# Tuning an antibody against a TfoX N-terminal domain

How can an antibody grip a surface where charged side chains lie among prolines, small nonpolar groups and exposed backbone? It must cover the nonpolar patches without leaving buried polar groups unpaired. That is the challenge on these helices and loops of a TfoX N-terminal domain-containing protein from Pseudomonadota.

Target: MTADELAASVRADLAGVGDIREVKMFGGLGFMLNGNMIAAASRRGLLVRVGKDRQHEALAEPGAMEMRGRVMEGYIYVDPPALTGEAVGRWLRPAIAFVQTLPPKLPGQKPPRTKGKRE

Starting antibody Fv: VH: EVQLVQSGAEVKKPGSSVKVSCKASGGTFRDSYYSWVRQAPGQGLEWMGGITPYNGATNYAQKFQGRVTITADESTSTAYMELSSLRSEDTAVYYCARYTYKDSPFSFYIASWGQGTLVTVSS VL: NFMLTQPHSVSESPGKTVTISCTRSSGNSKYNLFYWYQQRPGSAPTTVIYRNSNRPSGVPDRFSGSIDSSSNSASLTISGLKTEDEADYYCQSREGGSYFSVFGGGTKLTVL

Modelled complex:
Amino acid sequence: MTADELAASVRADLAGVGDIREVKMFGGLGFMLNGNMIAAASRRGLLVRVGKDRQHEALAEPGAMEMRGRVMEGYIYVDPPALTGEAVGRWLRPAIAFVQTLPPKLPGQKPPRTKGKRE
Amino acid sequence: EVQLVQSGAEVKKPGSSVKVSCKASGGTFRDSYYSWVRQAPGQGLEWMGGITPYNGATNYAQKFQGRVTITADESTSTAYMELSSLRSEDTAVYYCARYTYKDSPFSFYIASWGQGTLVTVSS
Amino acid sequence: NFMLTQPHSVSESPGKTVTISCTRSSGNSKYNLFYWYQQRPGSAPTTVIYRNSNRPSGVPDRFSGSIDSSSNSASLTISGLKTEDEADYYCQSREGGSYFSVFGGGTKLTVL
């Protein structure tokens, strides 16, 4: 699955979830729900924001991994070979559930930085 | 819910091969992981390997690497396990098992087991 | 590769509580996940505990699972024992982040 194919799959699975804004990032495409990052698609795989309380639990699943170089609290990557069938949608569900508990960001707030760590 | 029906018992000679089928019904075939587990008479469960039908990716226990081939046919919703170079210690009941997710990755577990297929290897 | 060690057998009286242990040997494990299966004679196994402590729908809450990370072990506890609980019980551990699995040798539970 290419980065563009993954981004298209995420976009399709987020249809109707709410105010989704796409943000270009180095090496990929970020997805914001009400101003909060929920996911990103890149050649490294699917980044999902599952939240601090569920991060350890998520890392136990097949294909889940930490970010290289440092821990981003509340985030995990899902490796491309594990992104099969409805796997993208399955990972987005806990991310949606978590991000929906976050306050919307105020109008006019700057988008998150588009530079990410190089893999 | 998802039911797994396996092929019937087989009697095989040493040195031959066996291919056991596992047909799934009542769910989405390609969106799961299918595992194969065997049980020799009076013995415990032994994991052999599995397959993700979506992309054909396989995982094999080291003990069976080189002798086992696990495949899937999406058009018939059927997983297969083939074991070659059979010997008497391969006499066992062979189970297929389907992992499932409910509504999240955190519900990943074996929700369905096939009824088992007895394979007897004797001269 | 790692191994899982279970007691060969355990027994207890109806209405009492039994605990079955499962100890994982050292190996490449990032996150320990333990699963428990019940197998009655002549039947396929069924899942009674997944991901250390969760019960599939339909499994009575008298079945519980726990882990002890310091000893790299898991326990299946069955309270209020019933005669229908007499079965073989297998633990399974999966390498975190992968599909790779190992089963324990099994424990025969006798309810007397």
């Amino acid at each position: 699955m290419t980065a563009d194919e993954l981004a298209a799959s995420v976009r399709a699975d987020l249809a109707g979830v709410g105010d989704i804004r796409e943000v270009k990032m180095f090496g990929g495409l970020g997805f914001m729900l009400n101003g909060n990052m929920i996911a990103a698609a890149s050649r490294r795989g699917l980044l999902v924001r599952v939240g601090k309380d569920r991060q350890h639990e998520a890392l136990a699943e097949p294909g889940a991994m930490e970010m290289r170089g440092r821990v981003m609290e509340g985030y995990i990557y899902v490796d491309p070979p594990a992104l099969t069938g409805e796997a993208v949608g399955r990972w987005l569900r806990p991310a949606i559930a978590f991000v929906q508990t976050l306050p919307p960001k105020l109008p006019g707030q700057k988008p998150p930085r588009t530079k990410g760590k190089r893999e | 819910e998802v039911q797994l029906v396996q092929s019937g018992a087989e009697v095989k000679k040493p040195g031959s091969s066996v291919k056991v089928s596992c047909k799934a019904s009542g769910g989405t075939f390609r969106d799961s992981y299918y595992s194969w587990v065997r049980q020799a008479p009076g013995q415990g469960l032994e994991w052999m390997g599995g397959i993700t039908p979506y992309n054909g990716a396989t995982n094999y226990a080291q003990k069976f690497q080189g002798r086992v081939t696990i495949t899937a046919d999406e058009s018939t919703s059927t997983a297969y396990m083939e074991l070659s170079s059979l010997r008497s210690e391969d006499t066992a009941v062979y189970y297929c098992a389907r992992y499932t997710y409910k509504d999240s990755p955190f519900s990943f577990y074996i929700a369905s087991w096939g009824q088992g297929t007895l394979v007897t290897v004797s001269s | 590769n790692f191994m899982l060690t279970q007691p060969h057998s355990v027994s207890e009286s109806p209405g009492k509580t039994v605990t079955i242990s499962c100890t994982r040997s050292s190996g490449n494990s990032k996150y320990n996940l333990f699963y428990w299966y019940q197998q009655r004679p002549g039947s396929a196994p069924t899942t009674v505990i997944y991901r250390n402590s969760n019960r599939p729908s339909g499994v009575p809450d008298r079945f519980s699972g726990s882990i002890d990370s310091s000893s790299n072990s898991a326990s299946l506890t069955i309270s209020g024992l019933k005669t229908e609980d007499e079965a073989d019980y297998y633990c399974q551990s999966r390498e975190g982040g992968s599909y790779f699995s190992v089963f324990g040798g099994g424990t025969k539970l006798t309810v007397l």

H: and L: mark the antibody's heavy and light chains, and target residues have no prefix. Numbering is sequential along each chain. All structures and effects on binding are computed, not measured. Each design modifies the reference, the best design so far, which is initially the starting Fv.

## Design 1: H:F106M + L:Y99L

Problem: H:F106 in CDR-H3 nestles against R54, E57, A58 and P94, while L:Y99 in CDR-L3 covers P62. What happens when both become aliphatic?

Solution: Binding is predicted to weaken greatly, and no reliable pose emerges. Flat rings may fit these surfaces better, though the two losses cannot be separated.

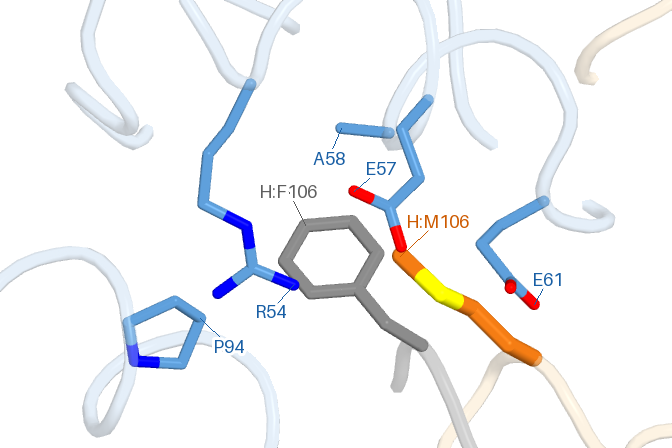
H:F106M near R54, E57, A58 and P94, with the old side chain gray, the new one orange and target residues blue. Here and below, any dashes link polar atoms that lie close in one sampled model; the discussion ignores those that don't recur across predictions.

## Design 2: H:D103Y + H:F108Y + L:G96I

Problem: In the CDR3 loops, the H:D103 backbone hydrogen-bonds to R93, H:F108 rests on P62, and L:G96 grazes A60. How does enlarging all three affect binding?

Solution: The predicted effect is strongly negative. Crowding is plausible, but the complex is too uncertain to locate a clash.

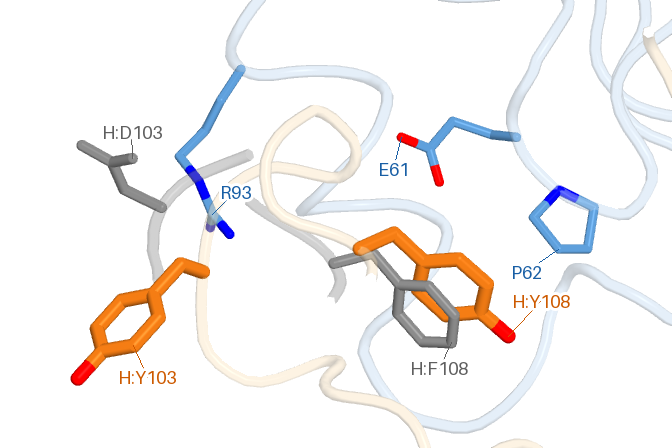
H:D103Y + H:F108Y beside E61, P62 and R93.

## Design 3: H:Y54F + H:P105T

Problem: H:Y54 in CDR-H2 lies against T84 and G85, and H:P105 in CDR-H3 against R90, W91 and P94. What if the first loses a hydroxyl and the second becomes threonine?

Solution: The pair is expected to hurt badly and gives no dependable pose. Threonine's hydroxyl might sit poorly beside W91, but either substitution could be responsible.

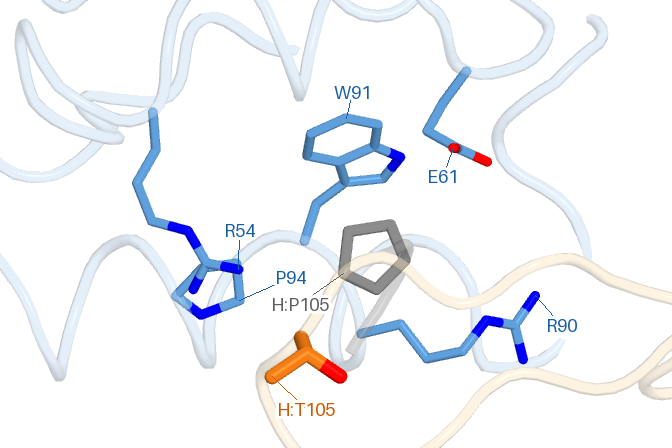
H:P105T overlaid on the reference pose near R90, W91 and P94.

## Design 4: H:F108H + L:Y31R

Problem: H:F108 contacts P62. L:Y31 in CDR-L1 touches H56, L59 and A60 and hydrogen-bonds to E66. How do more polar replacements fare?

Solution: The modelled interaction gets much weaker. With no trustworthy placement, contacts cannot explain the result in this background.

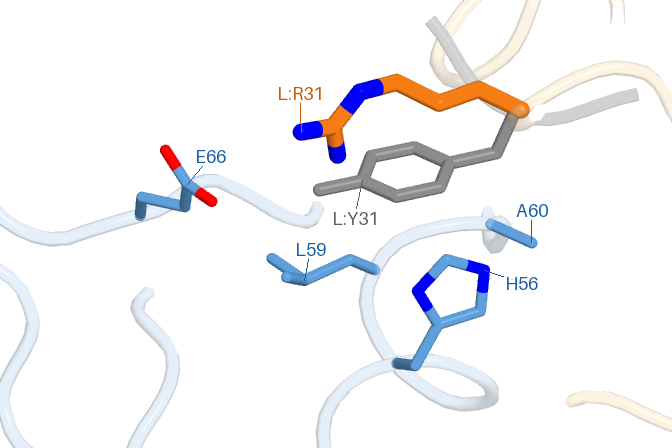
L:Y31R overlaid on the reference pose near H56, L59, A60 and E66.

## Design 5: H:S104T + H:P105V

Problem: H:S104 brushes R93, and H:P105 meets R90, W91 and P94. What do β-branched residues do here?

Solution: They are predicted to strengthen binding, and this becomes the reference. H:T104 takes over P94, while H:V105 stays against R90 and W91 and forms a backbone-to-backbone hydrogen bond with R90. L:G97 gains a similar bond with L59. Replacing proline frees a backbone NH, which may explain the gain, although threonine could contribute too.

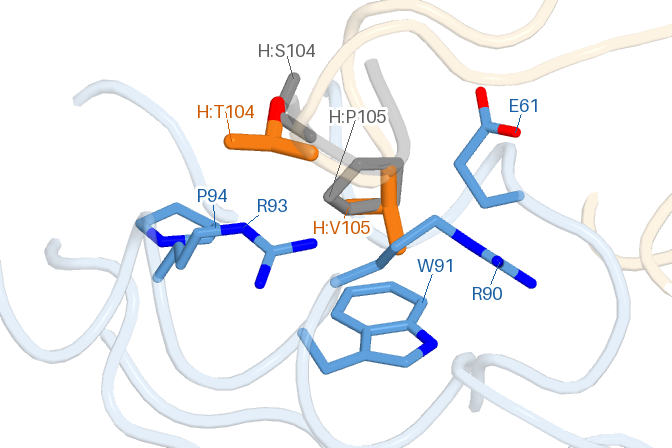
H:S104T + H:P105V beside R90, W91, R93 and P94.

## Design 6: L:K30R + L:Y31R

Problem: Both CDR-L1 residues touch H56, and L:Y31 also contacts L59 and hydrogen-bonds to E66. What follows from making both arginine?

Solution: Predicted binding is essentially unchanged, so the reference stays. L:R30 has no lasting contact and L:R31 keeps only H56, suggesting that the E66 bond is dispensable here.

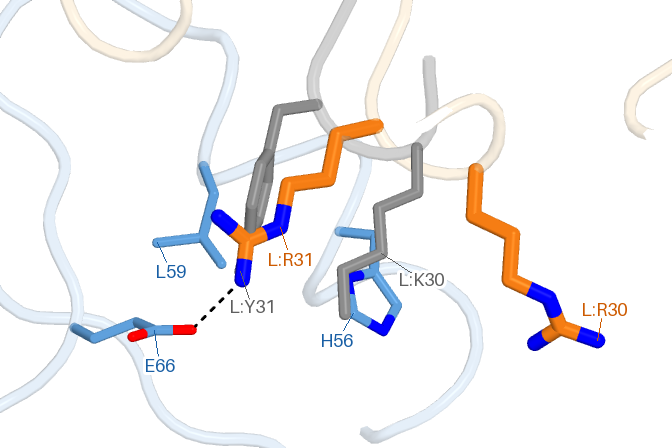
L:K30R + L:Y31R near H56, L59 and E66.

## Design 7: H:D103Y + H:T104S + H:V105P

Problem: This stretch bonds through its backbone to R93 and R90 and covers W91 and P94. What if tyrosine enters as the original serine and proline return?

Solution: Binding is predicted to weaken sharply, with no credible pose. Losing valine's NH may contribute, but tyrosine's share is unresolved.

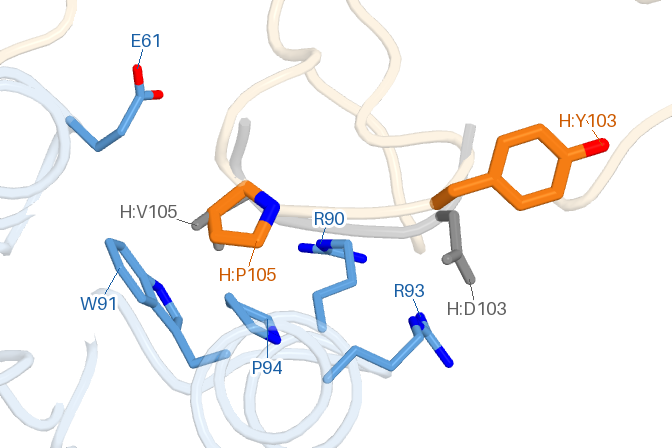
H:D103Y + H:V105P near R90, W91, R93 and P94.

## Design 8: L:S29R + L:Y99K

Problem: L:S29 in CDR-L1 has no persistent target contact, whereas L:Y99 leans on P62. Does positive charge suit these positions?

Solution: The predicted effect is negative. L:R29 remains unengaged and L:K99 only skims A60. H:Y101 gains a hydrogen bond to E61, but L:G97 loses its backbone bonds with A60 and G63. The tyrosine ring probably helps seat CDR-L3.

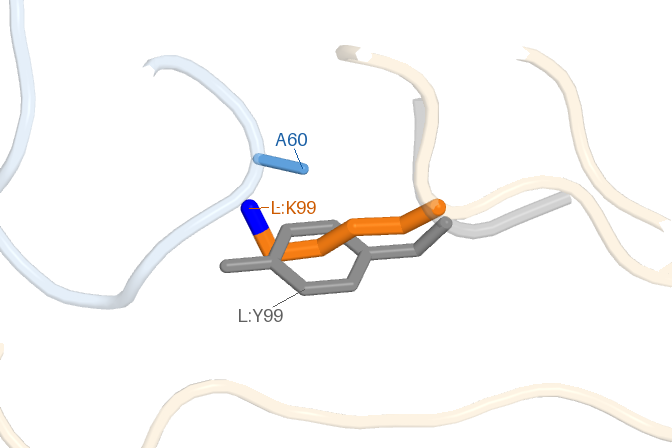
L:Y99K near A60, with the old binder overlaid on the new pose.

## Design 9: H:F108H + L:K30R + L:Y31R

Problem: H:F108 sits on P62, L:K30 on H56, and L:Y31 reaches H56, L59 and E66. What happens when histidine accompanies the two arginines?

Solution: The modelled interaction gets stronger, and all three enter the reference. H:H108 hydrogen-bonds to E61, L:R30 grazes D53, and L:R31 contacts H56. The antibody shifts, moving H:Y54 from T84 and G85 to P62, G63 and D79.

Only histidine distinguishes this from design 6, so it likely helps by offering E61 a donor that phenylalanine lacks. Design 4 suggests that the benefit depends on the surrounding residues.

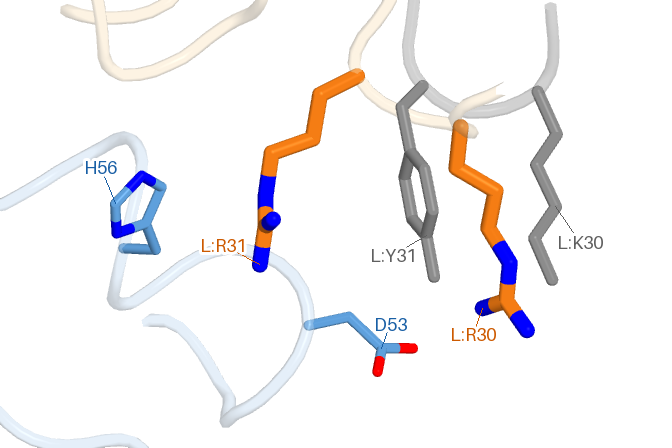
L:K30R + L:Y31R near D53 and H56, with the old binder overlaid on the new pose.

## Design 10: H:Y54N + H:V105E

Problem: H:Y54 now touches P62, G63, P81 and A82 and hydrogen-bonds to D79. H:V105 engages R90 and W91. How do asparagine and glutamate compare?

Solution: They are expected to hurt severely, and the pose is unresolved. Asparagine may cover too little surface, and burying glutamate beside W91 may cost more than nearby R90 repays.

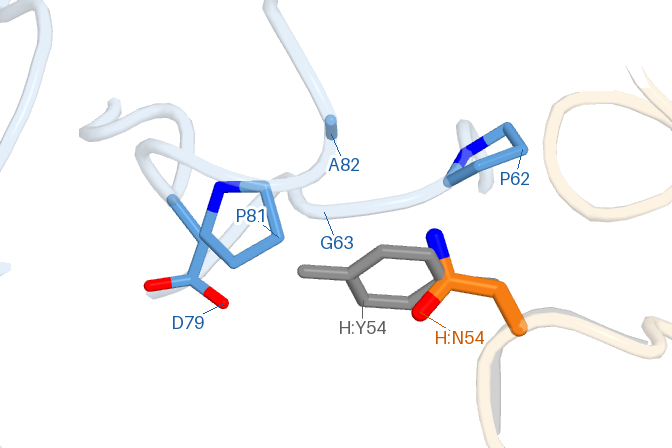
H:Y54N overlaid on the reference pose near P62, G63, D79, P81 and A82.

## Design 11: H:T104S + H:V105P

Problem: H:T104 covers P94, while H:V105 touches W91 and bonds to the R90 backbone. What does reverting just these two do?

Solution: The predicted effect is large and negative. H:P105 contacts R90, W91 and P94, but the backbone bond disappears, H:S104 disengages and the pose shifts. Together with design 5, this suggests that proline's packing cannot replace what threonine and valine provide.

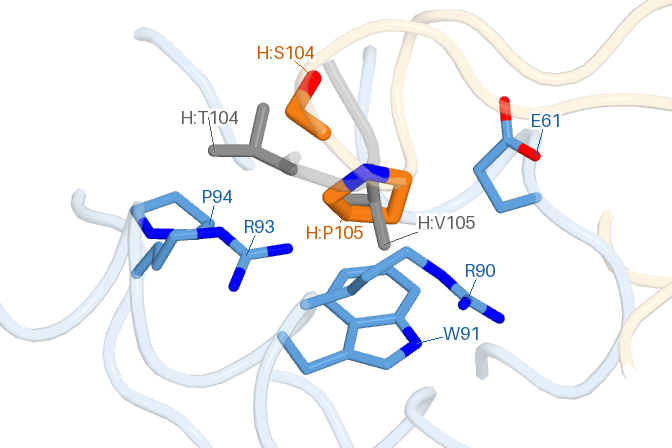
H:T104S + H:V105P beside R90, W91, R93 and P94.

## Design 12: L:S98T + L:S101T

Problem: Neither CDR-L3 serine touches the target consistently. Does adding a methyl group to each matter?

Solution: The pair is predicted to strengthen binding and joins the reference. L:T98 merely brushes A60 and P62, and L:T101 stays unengaged. As the pose shifts, H:Y54 leaves P62, G63 and D79, while H:D31 gains contact with G85, a hydrogen bond to the E86 backbone and a salt bridge with R90. The threonines' own contacts explain little, so they may act through loop shape.

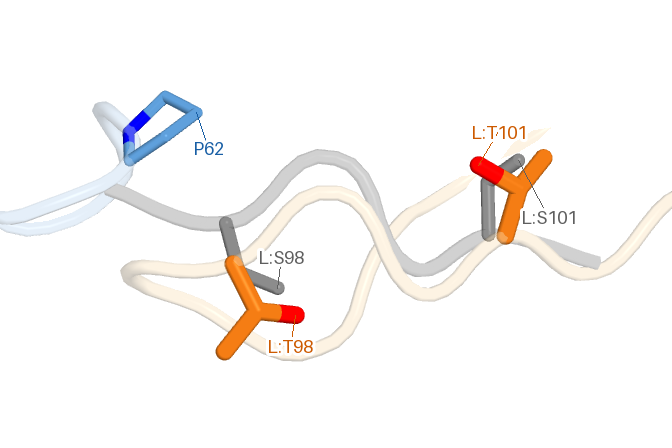
L:S98T + L:S101T with P62, the old binder overlaid on the new pose.

## Design 13: H:N55S + L:R31H + L:R51S

Problem: H:N55 in CDR-H2 hydrogen-bonds to the P81 backbone, and L:R31 now to those of L59 and A64. L:R51 in CDR-L2 forms salt bridges with E57 and E61. What do shorter side chains change?

Solution: The modelled interaction gets far weaker. All these bonds vanish, and although H:Y101 and H:V105 pick up E61, the replacements make at most glancing contact. They probably lack the reach, and at L:51 the charge, though no single substitution is isolated.

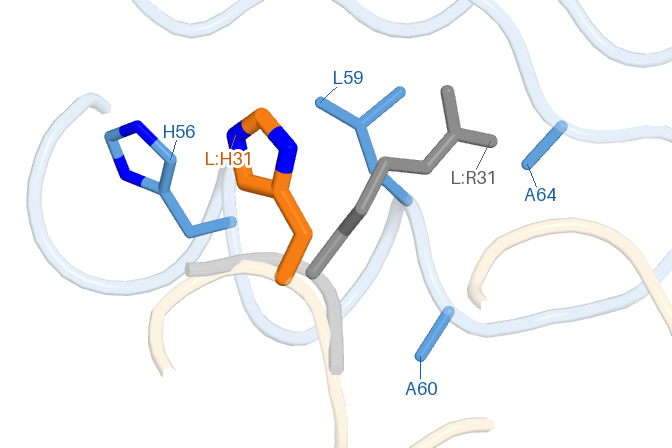
L:R31H near H56, L59, A60 and A64.

## Design 14: H:D31Y + L:R31K

Problem: H:D31 in CDR-H1 engages G85, E86 and R90, while L:R31 bonds to L59 and A64. How do tyrosine and lysine fare?

Solution: They are expected to hurt. H:Y31 rests on T84 and G85 without aspartate's polar links, and L:K31 only skims H56, L59 and A60. H:N55 also loses its P81 bond. Positive charge alone apparently cannot reproduce arginine's hydrogen bonding, though either substitution could drive the decline.

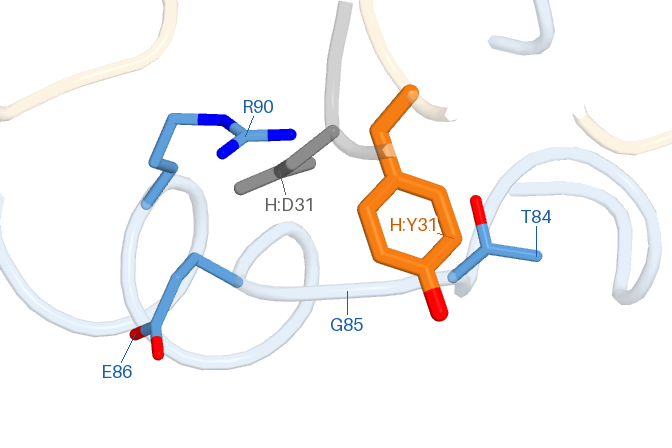
H:D31Y near T84, G85, E86 and R90.

## What this target wants

Design 12 is the best overall, with a confidently modelled interface and much stronger predicted binding than the start. It carries H:S104T + H:P105V + H:F108H + L:K30R + L:Y31R + L:S98T + L:S101T.

Final Fv: VH: EVQLVQSGAEVKKPGSSVKVSCKASGGTFRDSYYSWVRQAPGQGLEWMGGITPYNGATNYAQKFQGRVTITADESTSTAYMELSSLRSEDTAVYYCARYTYKDTVFSHYIASWGQGTLVTVSS VL: NFMLTQPHSVSESPGKTVTISCTRSSGNSRRNLFYWYQQRPGSAPTTVIYRNSNRPSGVPDRFSGSIDSSSNSASLTISGLKTEDEADYYCQSREGGTYFTVFGGGTKLTVL

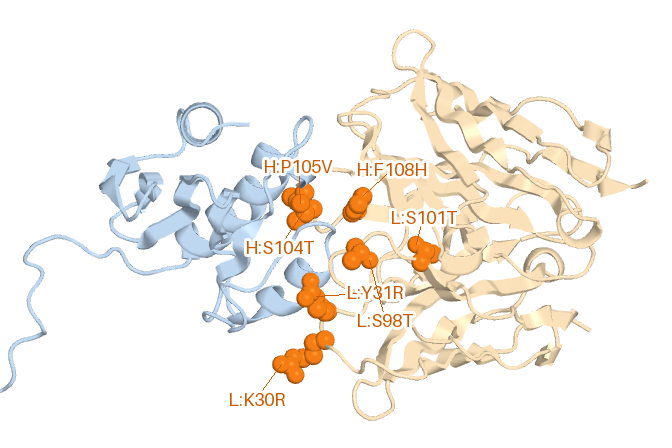
The final complex, with the target pale blue, the binder pale orange and side chains that differ from the start as orange spheres.

Along the R90–P94 helix, the predictions favor the compact, β-branched pair H:T104 and H:V105, with a backbone free to bond to R90. Around E57 and E61, they favor donors and positive charge, supplied by H:H108, L:R51 and L:R94. They also favor threonines at L:98 and L:101, perhaps indirectly.

The favored interface keeps aromatic rings at H:Y54, H:F106 and L:Y99, and an acid at H:D31 facing R90. Exposed target backbone is met by H:N55, L:R31 and L:G97.

The predictions disfavor returning proline to H:105, replacing those rings with nonaromatic side chains, and shortening the polar anchors. Designs containing H:D103Y also fare poorly. Because the substitutions come in groups, these preferences apply most securely to the combinations examined.